The target was a DUF302 domain-containing protein, or possibly one domain of it, from a Thermoprotei archaeon. Its site combined a partly acidic helical face, neighboring strands and a loop rich in hydrophobic residues.

Target sequence: MRITKTFSIKGDAEKVFDYLVEYFTFKLEFPYRIRRVIPYDIENIFIPKTIIFERGSGMASFTGARIEKCKTTLRVTLVLKPEGEVLVTCDYDVKTYGTSLASDIAILKKEAEDMVKYIVESGV

Starting nanobody: EVQLVESGGGQVETGGSLRLSCQASGSLSSLRLMAWFRQRPGKEREFVATIIIRFGLPTYGSSVKGRFTISRDNAKSTVYLQMNSLKPEDTAVYYCYARRYNRRSWGQGTQVTVSS

In silico complex, binder last:
Amino acid sequence: MRITKTFSIKGDAEKVFDYLVEYFTFKLEFPYRIRRVIPYDIENIFIPKTIIFERGSGMASFTGARIEKCKTTLRVTLVLKPEGEVLVTCDYDVKTYGTSLASDIAILKKEAEDMVKYIVESGV
Amino acid sequence: EVQLVESGGGQVETGGSLRLSCQASGSLSSLRLMAWFRQRPGKEREFVATIIIRFGLPTYGSSVKGRFTISRDNAKSTVYLQMNSLKPEDTAVYYCYARRYNRRSWGQGTQVTVSS
Repeated sequence: MRITKTFSIKGDAEKVFDYLVEYFTFKLEFPYRIRRVIPYDIENIFIPKTIIFERGSGMASFTGARIEKCKTTLRVTLVLKPEGEVLVTCDYDVKTYGTSLASDIAILKKEAEDMVKYIVESGV
Repeated sequence: EVQLVESGGGQVETGGSLRLSCQASGSLSSLRLMAWFRQRPGKEREFVATIIIRFGLPTYGSSVKGRFTISRDNAKSTVYLQMNSLKPEDTAVYYCYARRYNRRSWGQGTQVTVSS
């Protein structure tokens, strides 16, 4: 199952990054761990371009557990735009078998939307 | 302004190890990140490693990943760079760097020399 959502967030990019990390690693019932961080070049080393989060297990994927427990790779990419705009793309890769359920897709889309709400409420 | 005091530089043979220290004035919790940069002879200053203080989140330059480790000791307001498997190409002046969201500070640098 692959889901991609892109958001535009106005604010300090370093704060956007910090709250995004906090949201996915500390604020969820089923939190992610950071697998990999890909920095920009020397001029932008302070805000990573891509963060790769992981959660869940292959066992939960096979047993048909809640979608939040299934093995997931979440790639988050930040693009810095002029005038304090940050584009945040959330790419979900969730290990499932069979047809993707609309309810499961809605859960993941809401998780990404709630990330934006968290960032805005924390740093506005 | 944060004051940064580097130590631990010196001369070592290829394959050796060194540990650099950078002590910050005041609490590390007031900083967003600390980092190490280096300037090799005839080259521009380049990124080595960072640590985002709030999360303890390290990042490494590709030439040092797997050989160097950045860490912190909040009680001593100090960040370390453990350098293992040193190569002659690691010969450089190493600079400590600290950043709040809108302010930055540099150390004066410490020389690391790796002989063959």

All structures and binding effects here were computed, not measured. Numbering runs sequentially along each chain rather than by an antibody scheme. Each step mutated the incumbent, the best binder design so far, and the residues it contacted are the target's unless labelled otherwise.

The first step was p.Ile52Arg, in CDR2, where isoleucine had rested against Phe17. Our calculations indicated that it disfavored complex formation, so the starting design stayed. No reliable pose emerged, but a long, charged side chain was plausibly a poor fit for this nonpolar contact.

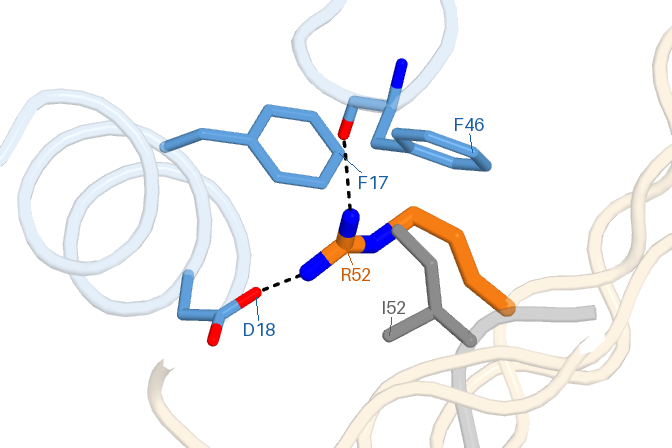
The p.Ile52Arg site with target Phe17, Asp18 and Phe46, showing the old side chain in gray, the new in orange and target residues in blue. Dashes in these pictures mark polar contacts in a single prediction; a bond that most other predictions lack is treated as absent in the text.

Next came p.Leu57Ile + p.Tyr97Phe + p.Arg99Ser. In CDR2, Leu57 had touched Phe17, Ile34 and Val37; in CDR3, Tyr97 and Arg99 had both met Phe46, with Arg99 also salt-bridging Glu14. Predicted affinity improved, and this variant became the incumbent. Ile57 added Val21, Phe97 added Ile45, and Ser99 only grazed Phe46, which the binder's Arg104 now contacted. Broader hydrophobic packing may have outweighed the lost salt bridge, though no single mutation could be credited.

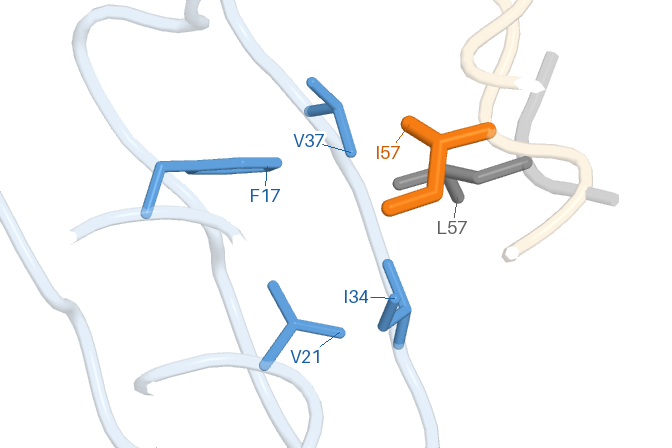
The p.Leu57Ile site with target Phe17, Val21, Ile34 and Val37.

The mutation p.Pro58Ile replaced a CDR2 proline that scarcely reached Val37. The modelled interaction benefited, and the mutation was carried forward. Isoleucine made equally little contact, leaving the gain unexplained; removing proline's backbone constraint may have helped.

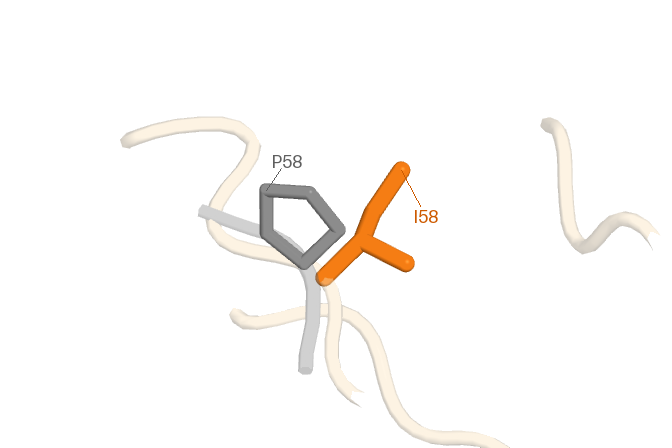
The p.Pro58Ile site, with no target residue near enough to draw.

In CDR1, p.Leu33Asn altered a leucine lying against Ile45 and Phe46. Predicted affinity fell relative to the incumbent. Asparagine kept only Phe46, and the binder's Phe37 and Thr50 also lost Ile45. A polar amide probably suited this greasy loop less well.

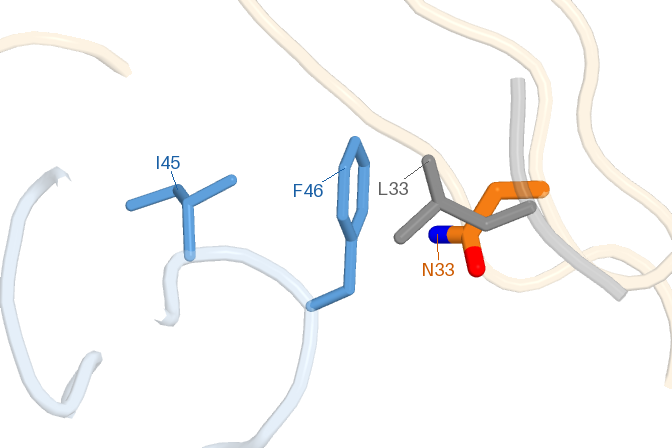
The p.Leu33Asn site with target Ile45 and Phe46.

Back in CDR2, p.Thr59Trp replaced a threonine that touched only Pro39. It greatly improved predicted binding and gave the new incumbent. Tryptophan spread across Val37, Pro39, Ile45, Phe46, Ile47 and Pro48, and hydrogen-bonded to the Asn44 backbone. The binder's Thr50 traded packing on Ile45 for a hydrogen bond to its backbone. The large indole likely covered nonpolar surface that threonine could not reach.

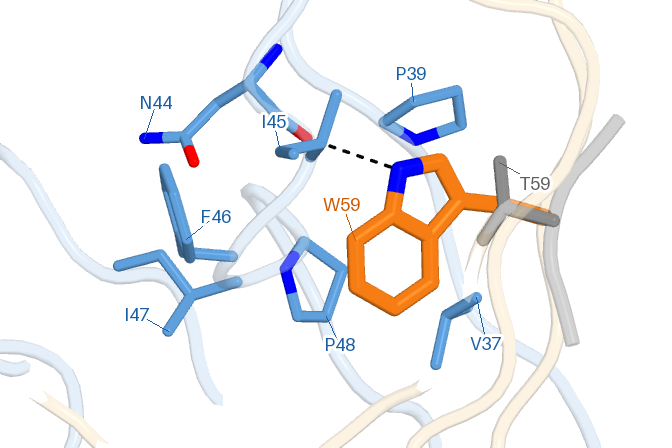
The p.Thr59Trp site with target Val37, Pro39 and Asn44 through Pro48.

The step p.Arg32Ser changed a CDR1 arginine that packed against and salt-bridged both Glu14 and Asp18, while hydrogen-bonding to the Phe46 backbone. With it, the binder likely ranked far below the incumbent. No dependable pose was found; short, neutral serine presumably could not link the acidic helix to the loop.

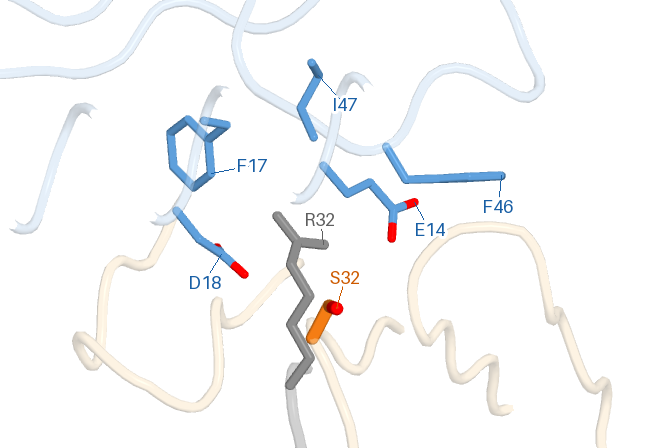
The p.Arg32Ser site with target Glu14, Asp18 and Phe46.

With p.Arg32Asp, the arginine serving those same partners became an acid. Our calculations indicated that this strongly disfavored complex formation. The pose was again uncertain, but a carboxylate would be expected to repel Glu14 and Asp18, besides forfeiting arginine's bonds.

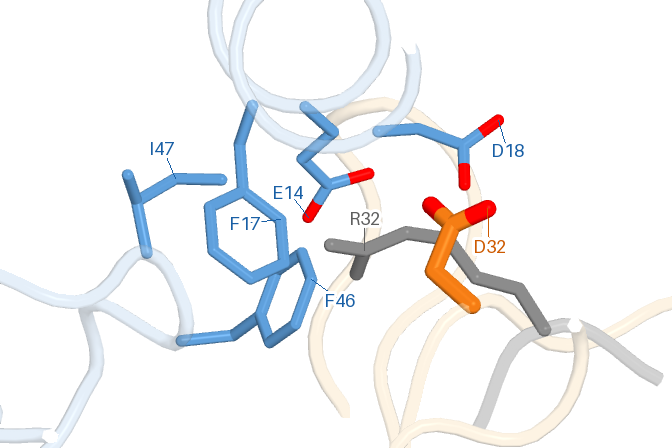
The p.Arg32Asp site with target Glu14, Asp18 and Phe46.

The combination p.Arg32Met + p.Ile52Leu + p.Tyr101Leu altered that arginine, the Phe17 contact, and a CDR3 tyrosine that touched Glu14 and Lys15 and hydrogen-bonded to Asp18. Predicted affinity worsened sharply, with no trustworthy pose. Losing arginine might have sufficed, since methionine offers length without charge, but the effects could not be separated.

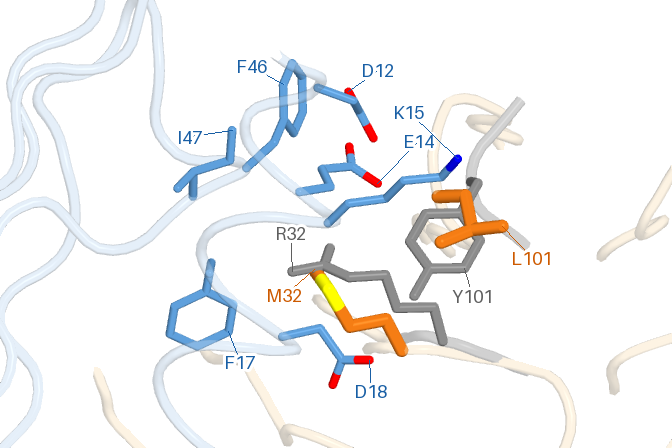
The p.Arg32Met and p.Tyr101Leu sites with target Glu14, Lys15, Asp18 and Phe46.

In CDR2, p.Phe55Leu replaced a ring lying across Asp18, Val21, Glu22 and Phe26. The modelled interaction suffered. Leucine held only Asp18 and Val21, suggesting that hydrophobicity was not enough without the ring's reach along the helical surface.

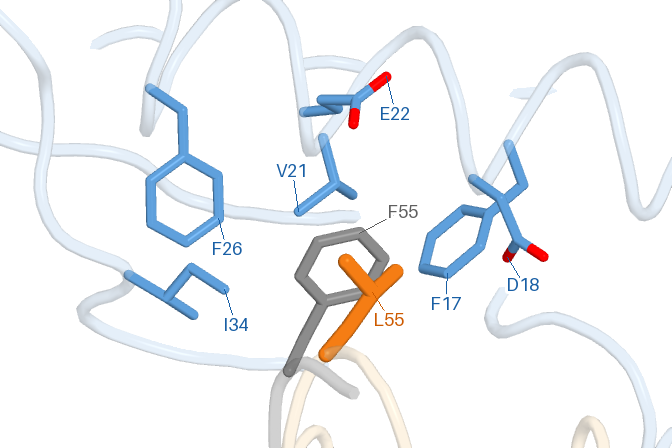
The p.Phe55Leu site with target Asp18, Val21, Glu22 and Phe26.

The mutation p.Arg32Lys put a different base at the position linking Glu14, Asp18 and the Phe46 backbone. Predicted affinity fell steeply against the incumbent. Lysine still touched Glu14 and salt-bridged Asp18, but lost the Glu14 salt bridge and the backbone hydrogen bond. Charge alone seemed insufficient: arginine's flat guanidinium can donate hydrogen bonds to several partners over a wider span than lysine's amine.

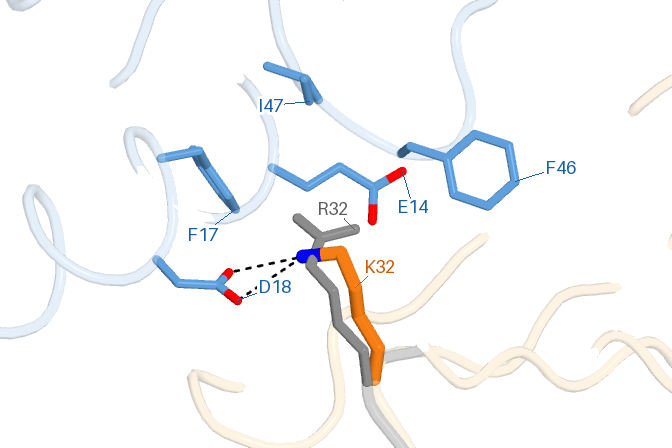
The p.Arg32Lys site with target Glu14, Asp18 and Phe46.

Then p.Arg32Leu + p.Ile52Leu + p.Trp59Leu placed leucines at the contacts with the acidic pair, Phe17 and the hydrophobic loop, respectively. Together they greatly reduced predicted binding and left no reliable pose. Loss of arginine's bonds and of tryptophan's broad surface probably both contributed, though neither was isolated here.

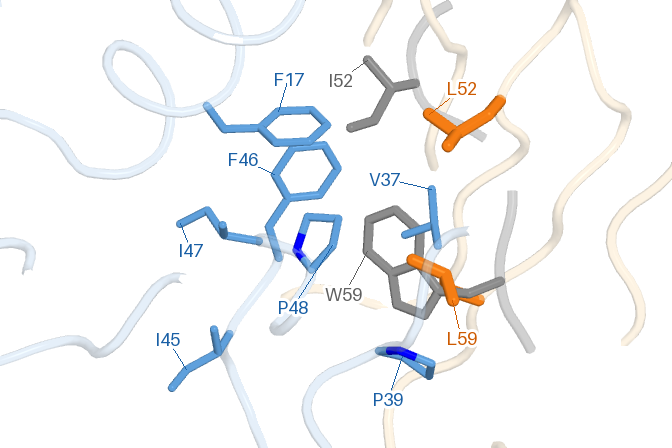
The p.Trp59Leu and p.Ile52Leu sites with target Phe17, Pro39, Ile45 and Phe46.

The step p.Ile58Tyr revisited a side chain that only brushed Val37. With it, the binder likely ranked alongside the incumbent, which stayed. Tyrosine hardly touched Val37 either, consistent with a peripheral position where leaving proline mattered more than the choice of replacement.

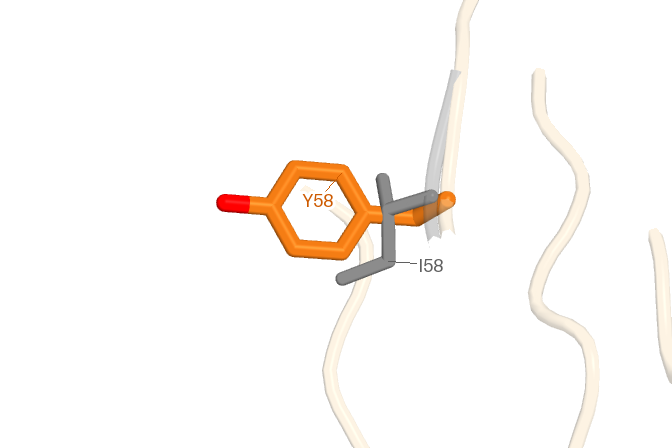
The p.Ile58Tyr site, with no target residue near enough to draw.

With p.Tyr101Phe, the hydroxyl came off the tyrosine that touched Glu14 and Lys15 and hydrogen-bonded to Asp18. Our calculations indicated that this was roughly neutral toward complex formation, and it was not adopted. Phenylalanine retained only Glu14, so the hydrogen bond apparently added little, perhaps because water could serve as well.

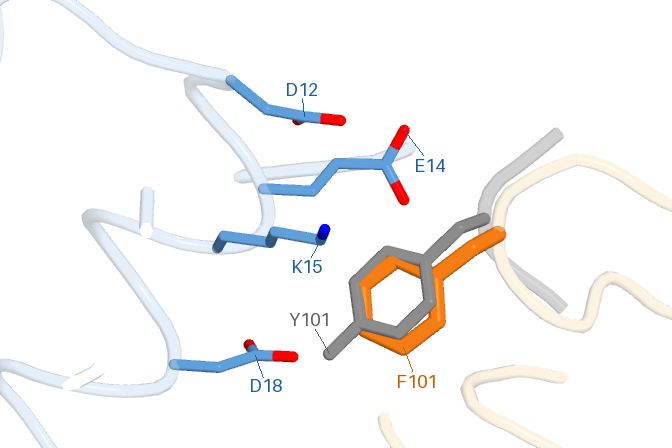
The p.Tyr101Phe site with target Glu14, Lys15 and Asp18.

The combination p.Ile52Leu + p.Phe55Leu + p.Ser99Ile changed the Phe17 contact, the ring spanning Asp18, Val21, Glu22 and Phe26, and the serine grazing Phe46. Predicted affinity worsened greatly, without a credible pose. Since p.Phe55Leu alone had cost less, one or both of the other mutations probably added to the loss.

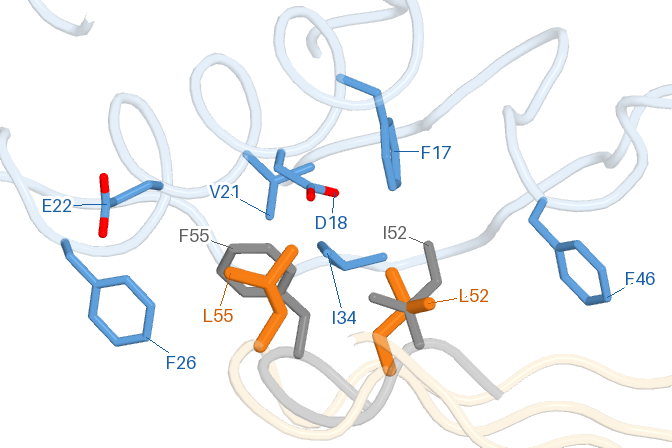
The p.Phe55Leu and p.Ile52Leu sites with target Phe17, Val21, Glu22 and Phe26.

The mutation p.Ile57Glu replaced the isoleucine nestled among Phe17, Val21, Ile34 and Val37. The modelled interaction suffered badly. Glutamate kept only Ile34 and Val37, and the binder's Thr50 lost its hydrogen bond, although its Arg104 gained a salt bridge to Glu14. Stripping water from a carboxylate in this nonpolar patch was probably costly.

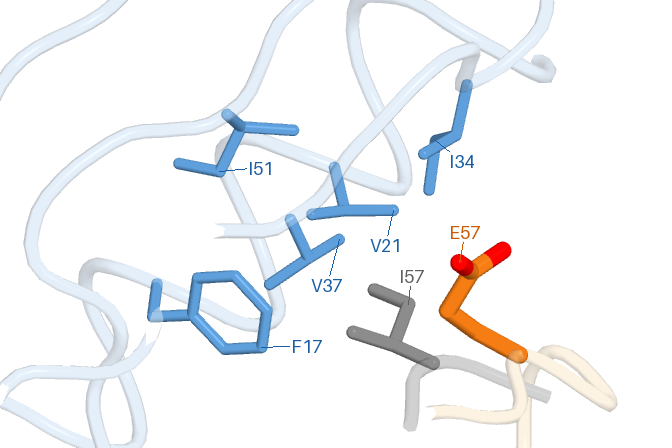
The p.Ile57Glu site with target Phe17, Val21, Ile34 and Val37.

Next, p.Arg32Lys + p.Phe55Trp + p.Phe97Gln altered the arginine at the acidic pair, the ring over Val21 and Phe26, and the ring against Ile45 and Phe46. Predicted affinity fell far below the incumbent's, and the pose was unresolved. Lysine alone had already caused a large drop, so little could be inferred about the other two.

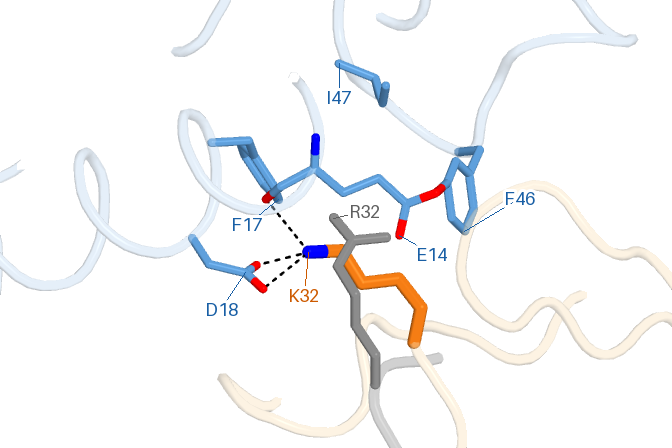
The p.Arg32Lys site with target Glu14, Asp18 and Phe46.

The step p.Leu33Phe + p.Phe55Asn + p.Ile57Thr changed the leucine against Phe46, that ring over Val21 and Phe26, and the isoleucine in the Phe17 patch. It greatly reduced predicted binding, and no convincing pose formed. Smaller, polar residues at 55 and 57 likely eroded hydrophobic packing, but each mutation's share remained unknown.

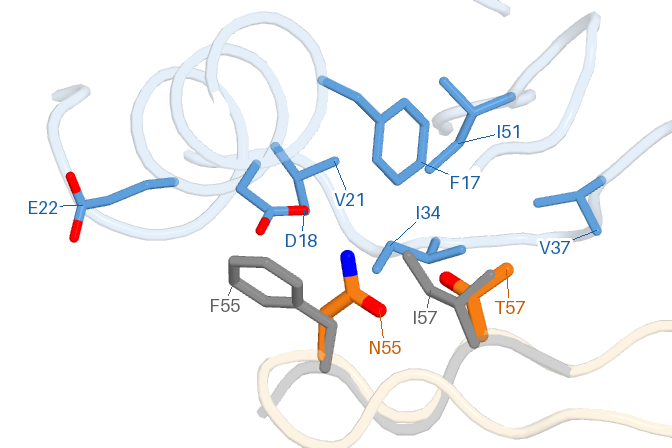
The p.Ile57Thr and p.Phe55Asn sites, overlaid on the earlier design's pose, with target Phe17, Val21, Ile34 and Val37.

The best design overall carried p.Leu57Ile + p.Pro58Ile + p.Thr59Trp + p.Tyr97Phe + p.Arg99Ser. It was predicted to bind far better than the start, with a confidently modelled interface.

Final nanobody: EVQLVESGGGQVETGGSLRLSCQASGSLSSLRLMAWFRQRPGKEREFVATIIIRFGIIWYGSSVKGRFTISRDNAKSTVYLQMNSLKPEDTAVYYCFASRYNRRSWGQGTQVTVSS

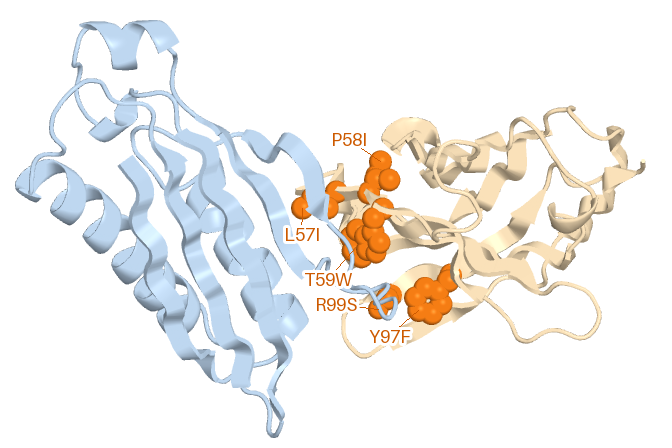
The final complex, with the target pale blue, the binder pale orange and side chains differing from the start as orange spheres.

For this target, the predictions favored arginine at binder position 32, joining Glu14 and Asp18 to the Phe46 backbone, and tryptophan at 59, covering the loop from Pro39 to Pro48. Around these they favored nonpolar packing: isoleucines at 52 and 57 against Phe17, phenylalanine at 55 over Val21 and Phe26, and leucine at 33 against Phe46. Phenylalanine at 97 also met the loop, although its benefit was never isolated. Position 58 accepted isoleucine or tyrosine, and 101 tyrosine or phenylalanine. The changes to avoid were replacing Arg32, even with lysine, shrinking Phe55, and putting charged or polar side chains against the target's hydrophobic patches.